Mutating a nanobody against methionine--tRNA ligase

The starting design is a 116-residue nanobody modelled against methionine--tRNA ligase from Bacillota, possibly a single domain of the enzyme. It sits across a short helix and the neighbouring loops and strands.

Target sequence: MNEDIKIEPISEEFVDFETFSKSDFRVVKIKDCVAVPKSTKLLQFTLDDGTENERTILSGIHAYYEPEDLIGKNVIAILNLPPRKMMGIDSCGMLLSAVYNVGEEEKLHLMIVDENIPAGAKLY

Starting design: QLQLVESGGGLVQAGGSLRLSCTASGSTISMGWFRQGPGKEREFVAVINVIRGSTYYVDSVKGRFTISRDNAKNTLYLQMNSLKSEDTAVYYCAADASFSDPITYWGKGTRVTVSS

Computed backbone of the complex, before any changes:
Amino acid sequence: MNEDIKIEPISEEFVDFETFSKSDFRVVKIKDCVAVPKSTKLLQFTLDDGTENERTILSGIHAYYEPEDLIGKNVIAILNLPPRKMMGIDSCGMLLSAVYNVGEEEKLHLMIVDENIPAGAKLY
Amino acid sequence: QLQLVESGGGLVQAGGSLRLSCTASGSTISMGWFRQGPGKEREFVAVINVIRGSTYYVDSVKGRFTISRDNAKNTLYLQMNSLKSEDTAVYYCAADASFSDPITYWGKGTRVTVSS
């Protein structure tokens, strides 16, 4: 039943380790999640990033998740993207998802990780 | 490129009903209705998540409008009951085709006029 799985090919371009190391990937905890009222696809996340400040990220994954099912989950984010204003809200980072196809149907999984990992733990 | 075609607009008396339809040329993961009244900015009306079936409405239409979808036909509906003059607008269908395609696609719109 899974014989029609299609995965994007791995990039043939190398990135050097110094460039890769500039990306700040962390485990973050979802403290709150709400649908963005004027959007067909955006969820607004309030995240614990291990600091004393809450972090806001918007993500277009509402088609795949109910907000209430995500609260309390640990997820992976890149935190050092420049802030981007989306629907009047500053989005400070990007949540990581894995995407593939089964036939013509796109599948998406948010990268949910072990609940025991402290918020702010860095990925290497 | 996803194409969206709306239909079902027209002239209706206040208190009346209309049903709008929107047919998509391909697969979608979410579909919704927006509207733009005379001299106003486009505003959100309703959305349905195609995968999970969840629906969301702007407060001003709750209890009067129902969004639904026929998955076999790739067709979105908006049932509009108890229409008010303030519902007069061009109604636009919007859809997202997939997560990997960041573009939201829009139809050309269908006009609804509510007369007193």

Residues are numbered sequentially along each chain, without an antibody scheme. Binder I29, N49, I51, R52, S54 and Y56 surround the target stretch from H62 to E66. Binder F99 rests against target G60, I61, V99 and L108, binder S100 hydrogen-bonds to target E106, and binder D96 forms a salt bridge with target K41.

All structures and binding effects here come from computation rather than experiment. Each variant is built from, and compared with, the best design so far, called the reference.

In this binder, Y56H+T104S is predicted to reduce binding. Binder Y56 hydrogen-bonds to target H62 and E66, while T104 only grazes target T40 and K41. The shorter histidine may not reach the same partners, but the variant has no reliable pose to show this.

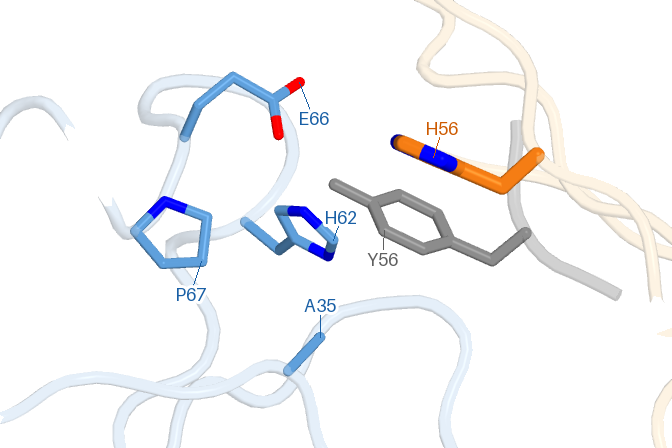
Y56H near target H62 and E66, with the old side chain gray, the new one orange and target residues blue. Each close-up shows one of several predicted models, with close polar atoms joined by dashes; the text counts only contacts that most of the models share.

What N49F+S54K produces is tighter predicted binding. Binder position 49 trades hydrogen bonds to the backbone of target H62 and A63 for a ring lying against both and against target T40. Binder K54 rests on target E66, where serine made a hydrogen bond. Added nonpolar contact or complementary charge could explain the gain, and both mutations enter the reference.

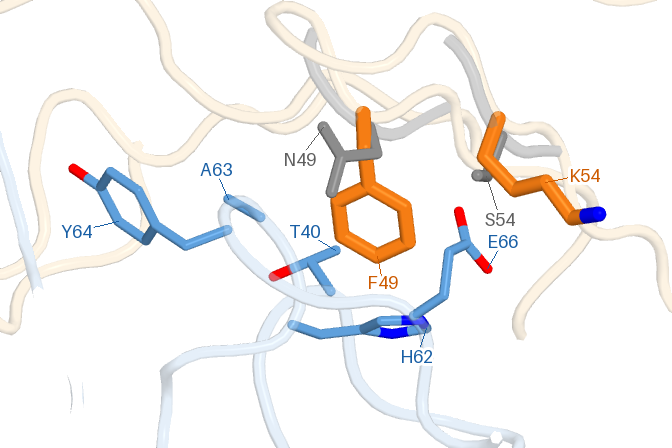
N49F and S54K beside target T40, H62, A63 and E66.

According to the structural model, F99A decreases binding. Alanine keeps the backbone hydrogen bond to target E106 but gives up the ring's contacts with target G60, I61, V99 and L108, probably leaving that hydrophobic patch uncovered.

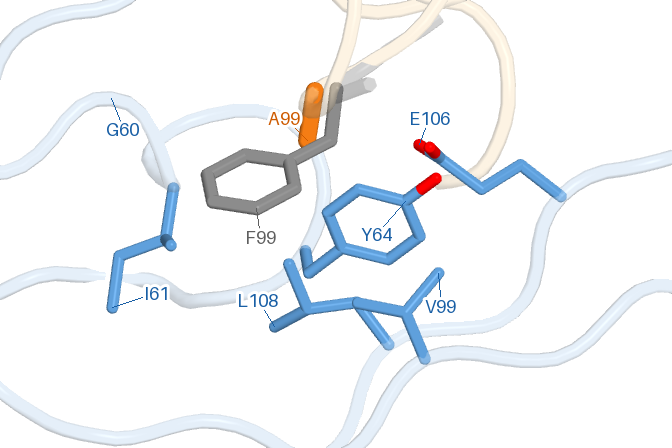
F99A among target G60, I61, V99, E106 and L108.

The likely effect of Y56Q is that binding gets neither stronger nor weaker. Glutamine loses the hydrogen bonds to target H62 and E66 and merely brushes target A35 and H62. Those bonds seem to add little net benefit, perhaps because water can replace them. The reference keeps Y56.

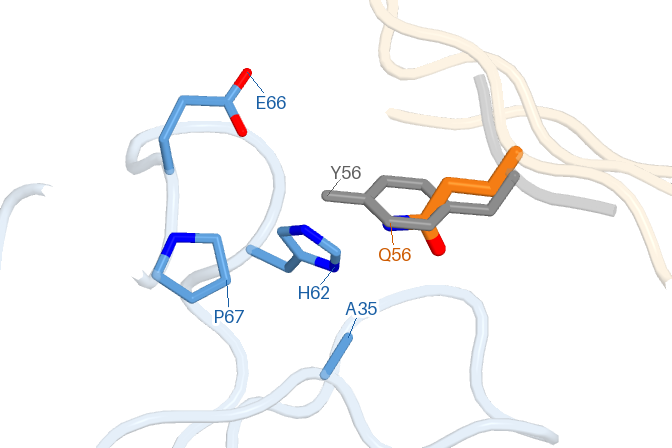
Y56Q near target A35, H62 and E66.

Against the target, R52L+F99M is predicted to perform far worse than the reference. Leucine cannot reproduce the arginine's salt bridge to target E66 or its hydrogen bonds to the backbone of target H62 and A63. Methionine puts a flexible chain in place of the ring on the hydrophobic patch. No dependable pose emerges, and either change could be responsible.

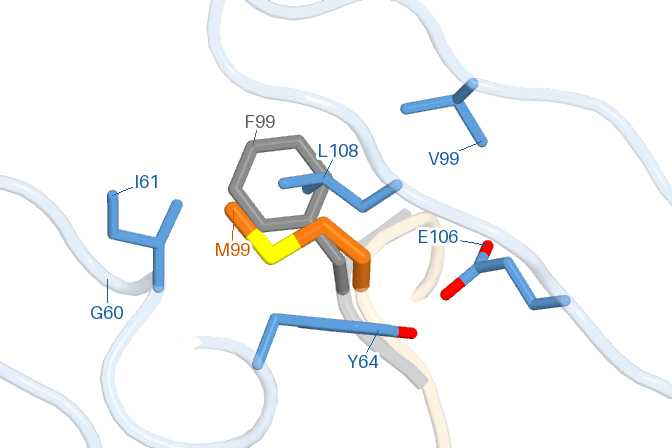
F99M with target I61, V99, E106 and L108.

F49S+D96Q+S98N probably makes a far worse binder. It removes the ring against target T40, H62 and A63 and neutralizes the charge paired with target K41, whereas binder S98 has only faint contact with target E106 to lose. The first two losses look the likelier causes, though the new pose is uncertain.

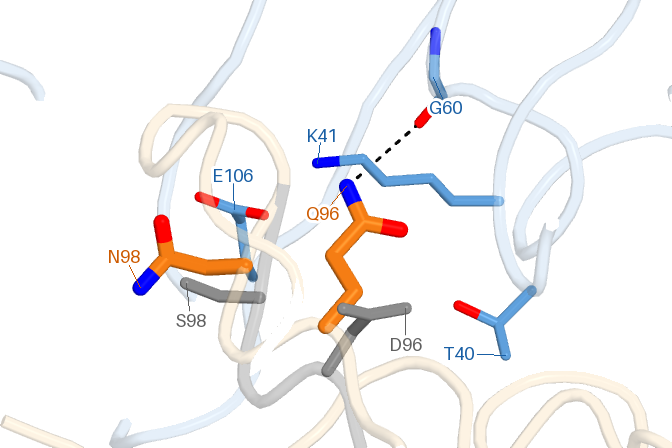
D96Q and S98N near target T40, K41 and E106.

In this binder, I29M is expected to reduce binding. Methionine keeps the contact with target A63 and also reaches target Y64, while binder R52 loses touch with target Y65. The contacts do not clearly explain the result, although a more flexible side chain can cost more to hold still.

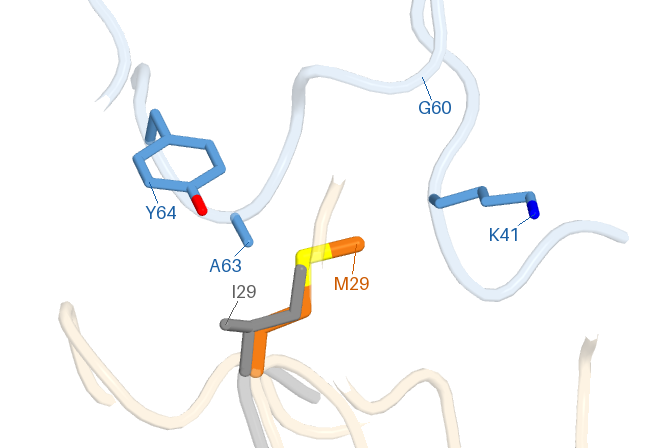
I29M beside target A63 and Y64.

What V47Y+F99D produces is much weaker predicted binding, with no trustworthy pose. Tyrosine may crowd target T40, where valine already fits, and aspartate would bring a negative charge to the hydrophobic patch around target I61, V99 and L108. Burying a charge without a partner is generally costly.

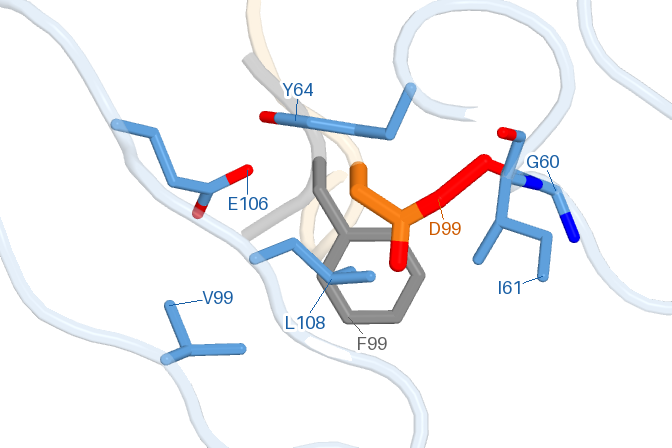
F99D among target I61, V99, E106 and L108.

According to the model, F49K+R52T+F99A greatly decreases binding. The binder gives up its ring beside target H62 and A63, its salt bridge to target E66 and its ring on the hydrophobic patch all at once. The variant cannot be placed reliably, and the costs cannot be separated.

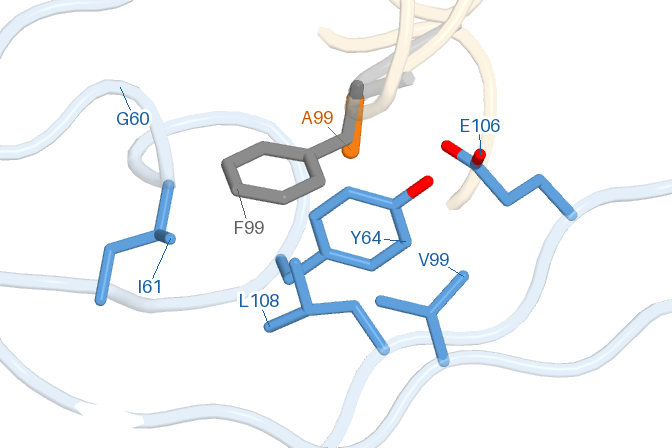
F99A with target G60, I61, V99 and L108.

The likely effect of I51M+K54Y+Y56L is that binding gets weaker. Binder M51 still meets target Y64, and Y54 lies against target H62 and E66, but L56 cannot make the tyrosine's hydrogen bonds. Since Y56Q loses those bonds harmlessly, the cause may lie elsewhere, such as the lost positive charge beside target E66.

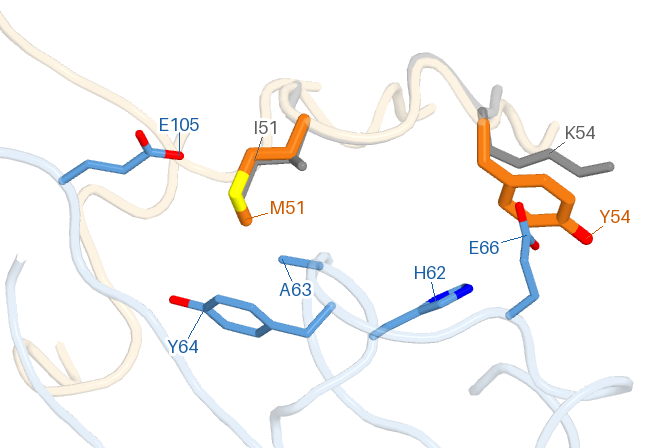
I51M and K54Y near target H62, Y64 and E66.

Against the target, I103F is predicted to fare far worse than the reference. Isoleucine only skims target K41, yet with phenylalanine the model finds no convincing pose. So slight a contact does not explain this; the larger ring may crowd the interface or reshape the binder's loop.

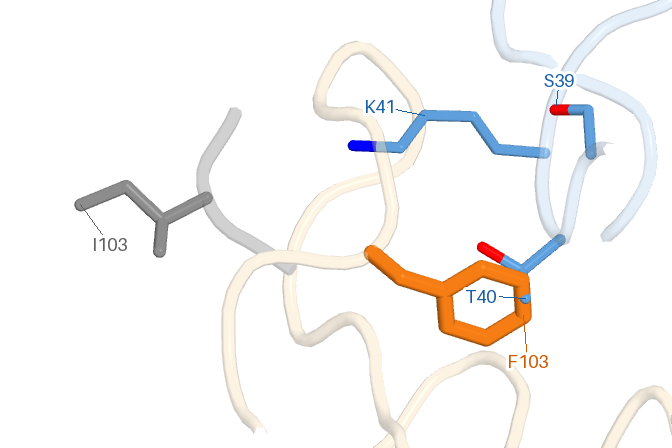
I103F laid onto the reference pose, near target S39, T40 and K41.

F49K+R52T+D96V is probably a far worse binder. It removes the salt bridges to target E66 and K41, and puts a charged lysine where a ring lies on target T40, H62 and A63. The pose is unresolved, plausibly because separate parts of the site lose their partners together.

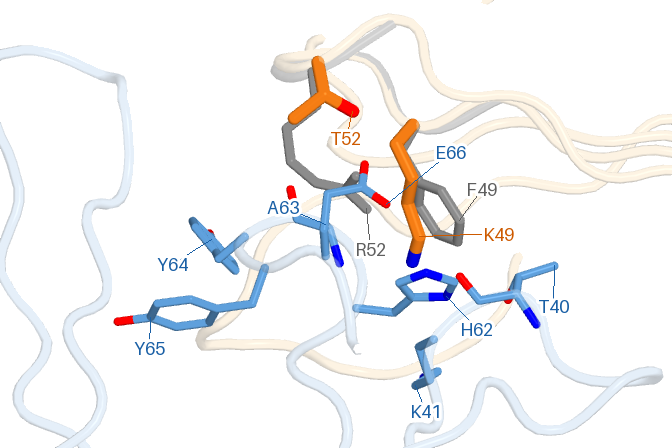
R52T and F49K laid onto the reference pose, near target T40, H62, A63 and E66.

In this binder, S100L boosts predicted binding. Serine hydrogen-bonds to target E106 through both backbone and side chain, whereas leucine leans on target V99. Covering a nonpolar side chain appears to be worth more here than those polar bonds. L100 joins F49 and K54 in the reference.

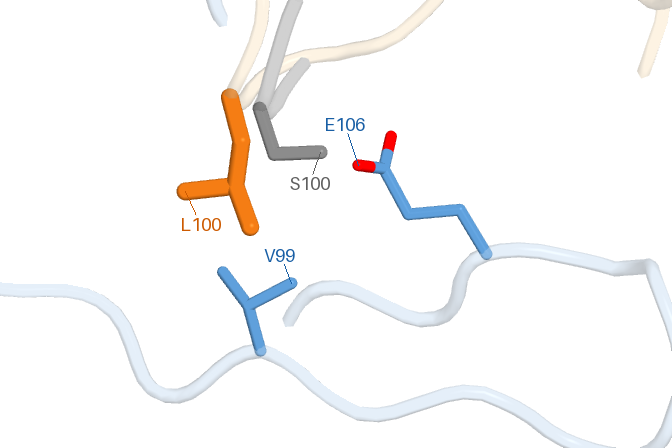
S100L beside target V99 and E106.

What I51P+I103T produces is tighter modelled binding. Proline touches target A63 as well as Y64 and may stiffen the binder's loop. Threonine, smaller and more polar than isoleucine, still hardly reaches target K41. Neither mutation is tested alone, and both are carried forward.

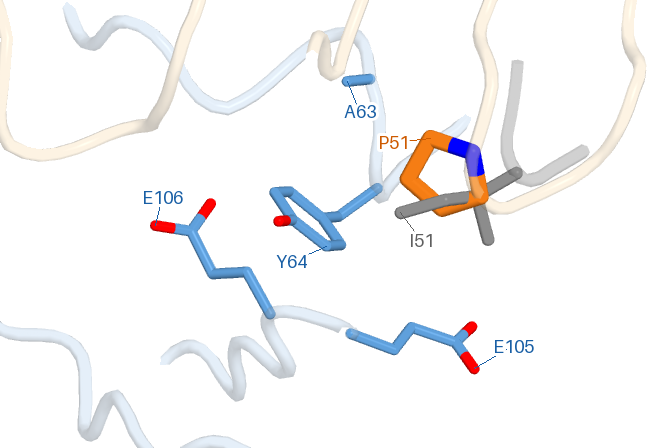
I51P beside target A63 and Y64.

According to the model, S30K+Y56F+S98R sharply decreases binding. The mutations remove the hydroxyls through which binder S30 bonds to the backbone of target T40 and binder Y56 to target E66. They also add long, positive side chains that target K41 might repel, although without a settled pose this is conjecture.

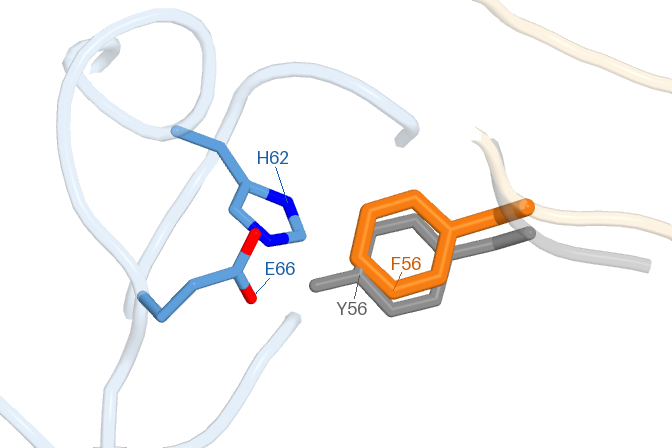
Y56F beside target H62 and E66.

The likely effect of P51W+F99H+T103Y is that binding gets much weaker. Tryptophan meets target E105 instead of A63 and Y64. Histidine keeps the backbone bond to target E106 but touches only L108 of the target's hydrophobic patch, and tyrosine finds no steady partner. Bulkier side chains may be shifting the binder on the site.

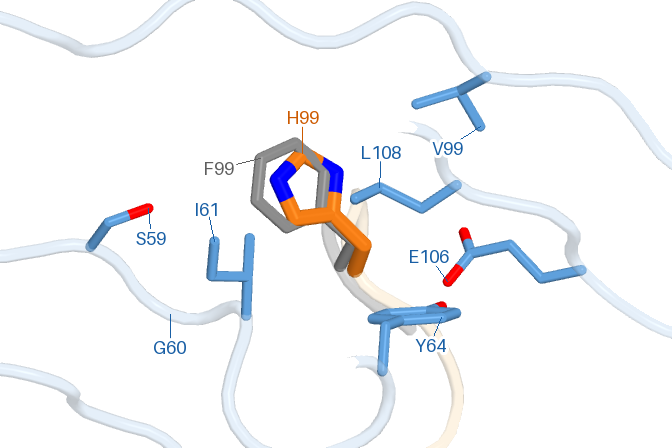
F99H among target I61, V99, E106 and L108.

Against the target, R52T+F99A+P102D is predicted to perform better than the reference. Threonine keeps only the arginine's contact with target Y64, and alanine only the backbone bond to target E106. Binder D102, however, exchanges a backbone bond to target K41 for a salt bridge with target R84. Elsewhere, binder S27 gains a hydrogen bond to the backbone of target E104 and binder I29 reaches target E106, while binder S30 and F34 release target T40.

All three mutations enter the reference. F99A alone is unfavourable in an earlier reference, so the new salt bridge and an apparent shift in seating may compensate for the missing ring, though no variant isolates P102D.

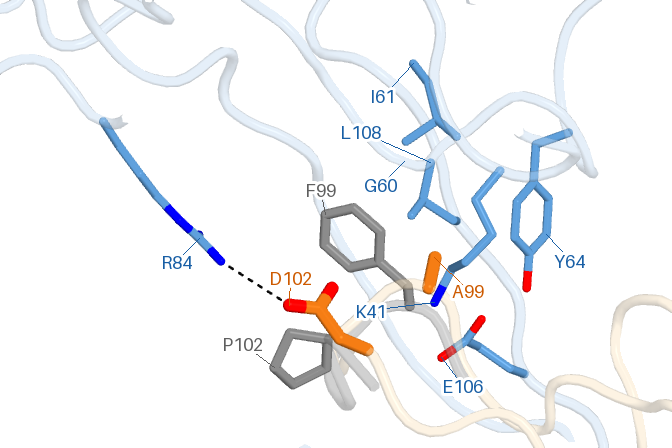
F99A and P102D with target K41, R84, E106 and L108.

F49N+P51I+L100R probably makes a far worse binder, and its pose is unclear. It undoes the phenylalanine and proline that sit against the target helix and places a charge where leucine covers target V99. These nonpolar contacts may matter especially now that binder R52 and F99 are gone.

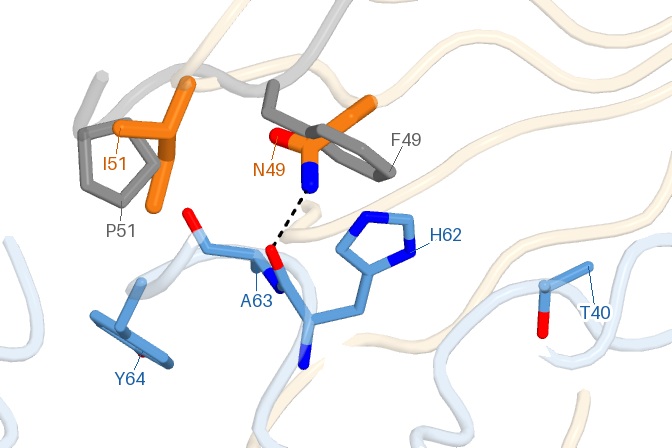
F49N and P51I near target T40, H62, A63 and Y64.

In this binder, I29Y+D96S+L100Y is predicted to reduce binding greatly. Binder I29 fits among target A63, Y64 and E106, binder D96 touches target K41, and binder L100 covers target V99. Tyrosines may be too large for these places and serine too short, but no firm pose confirms it.

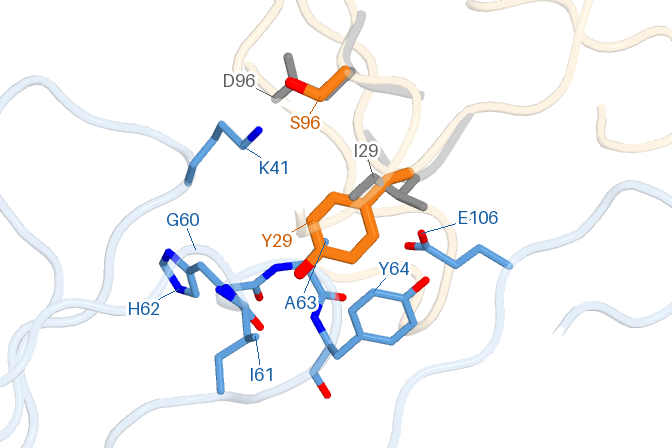
I29Y and D96S laid onto the reference pose, near target K41, A63, Y64 and E106.

The best design overall carries N49F+I51P+R52T+S54K+F99A+S100L+P102D+I103T. It is predicted to bind far better than the starting design, with a confidently modelled interface.

Final design: QLQLVESGGGLVQAGGSLRLSCTASGSTISMGWFRQGPGKEREFVAVIFVPTGKTYYVDSVKGRFTISRDNAKNTLYLQMNSLKSEDTAVYYCAADASALDDTTYWGKGTRVTVSS

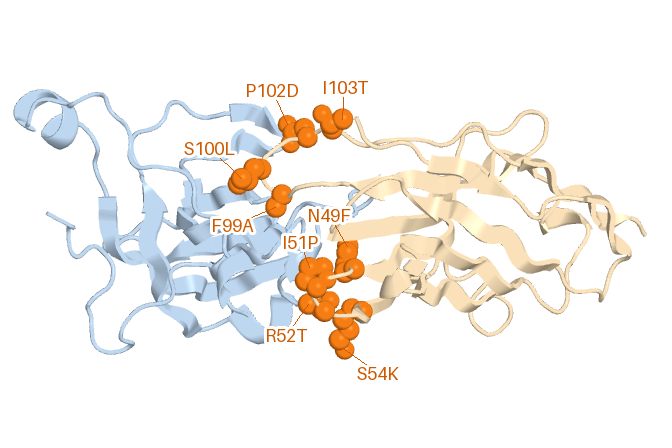
The whole final complex, with the target pale blue, the binder pale orange and side chains that differ from the start as orange spheres.

The predictions favor a binder that covers the target's H62 to Y64 helix with well-fitted, mostly nonpolar side chains: phenylalanine at binder position 49, proline at 51 and isoleucine at 29. They also favor leucine at binder position 100, against target V99. Around these contacts, the preferred design matches charges, with binder K54 beside target E66, binder D96 beside target K41 and binder D102 paired with target R84. Binder position 56 tolerates glutamine where tested.

The predictions disfavor an aromatic ring at binder position 103, methionine at 29, and combinations that replace F49 or D96. Binder R52 and F99 appear dispensable only in the variant that also brings D102, so the modelled results argue against removing a large contact unless other contacts take its place.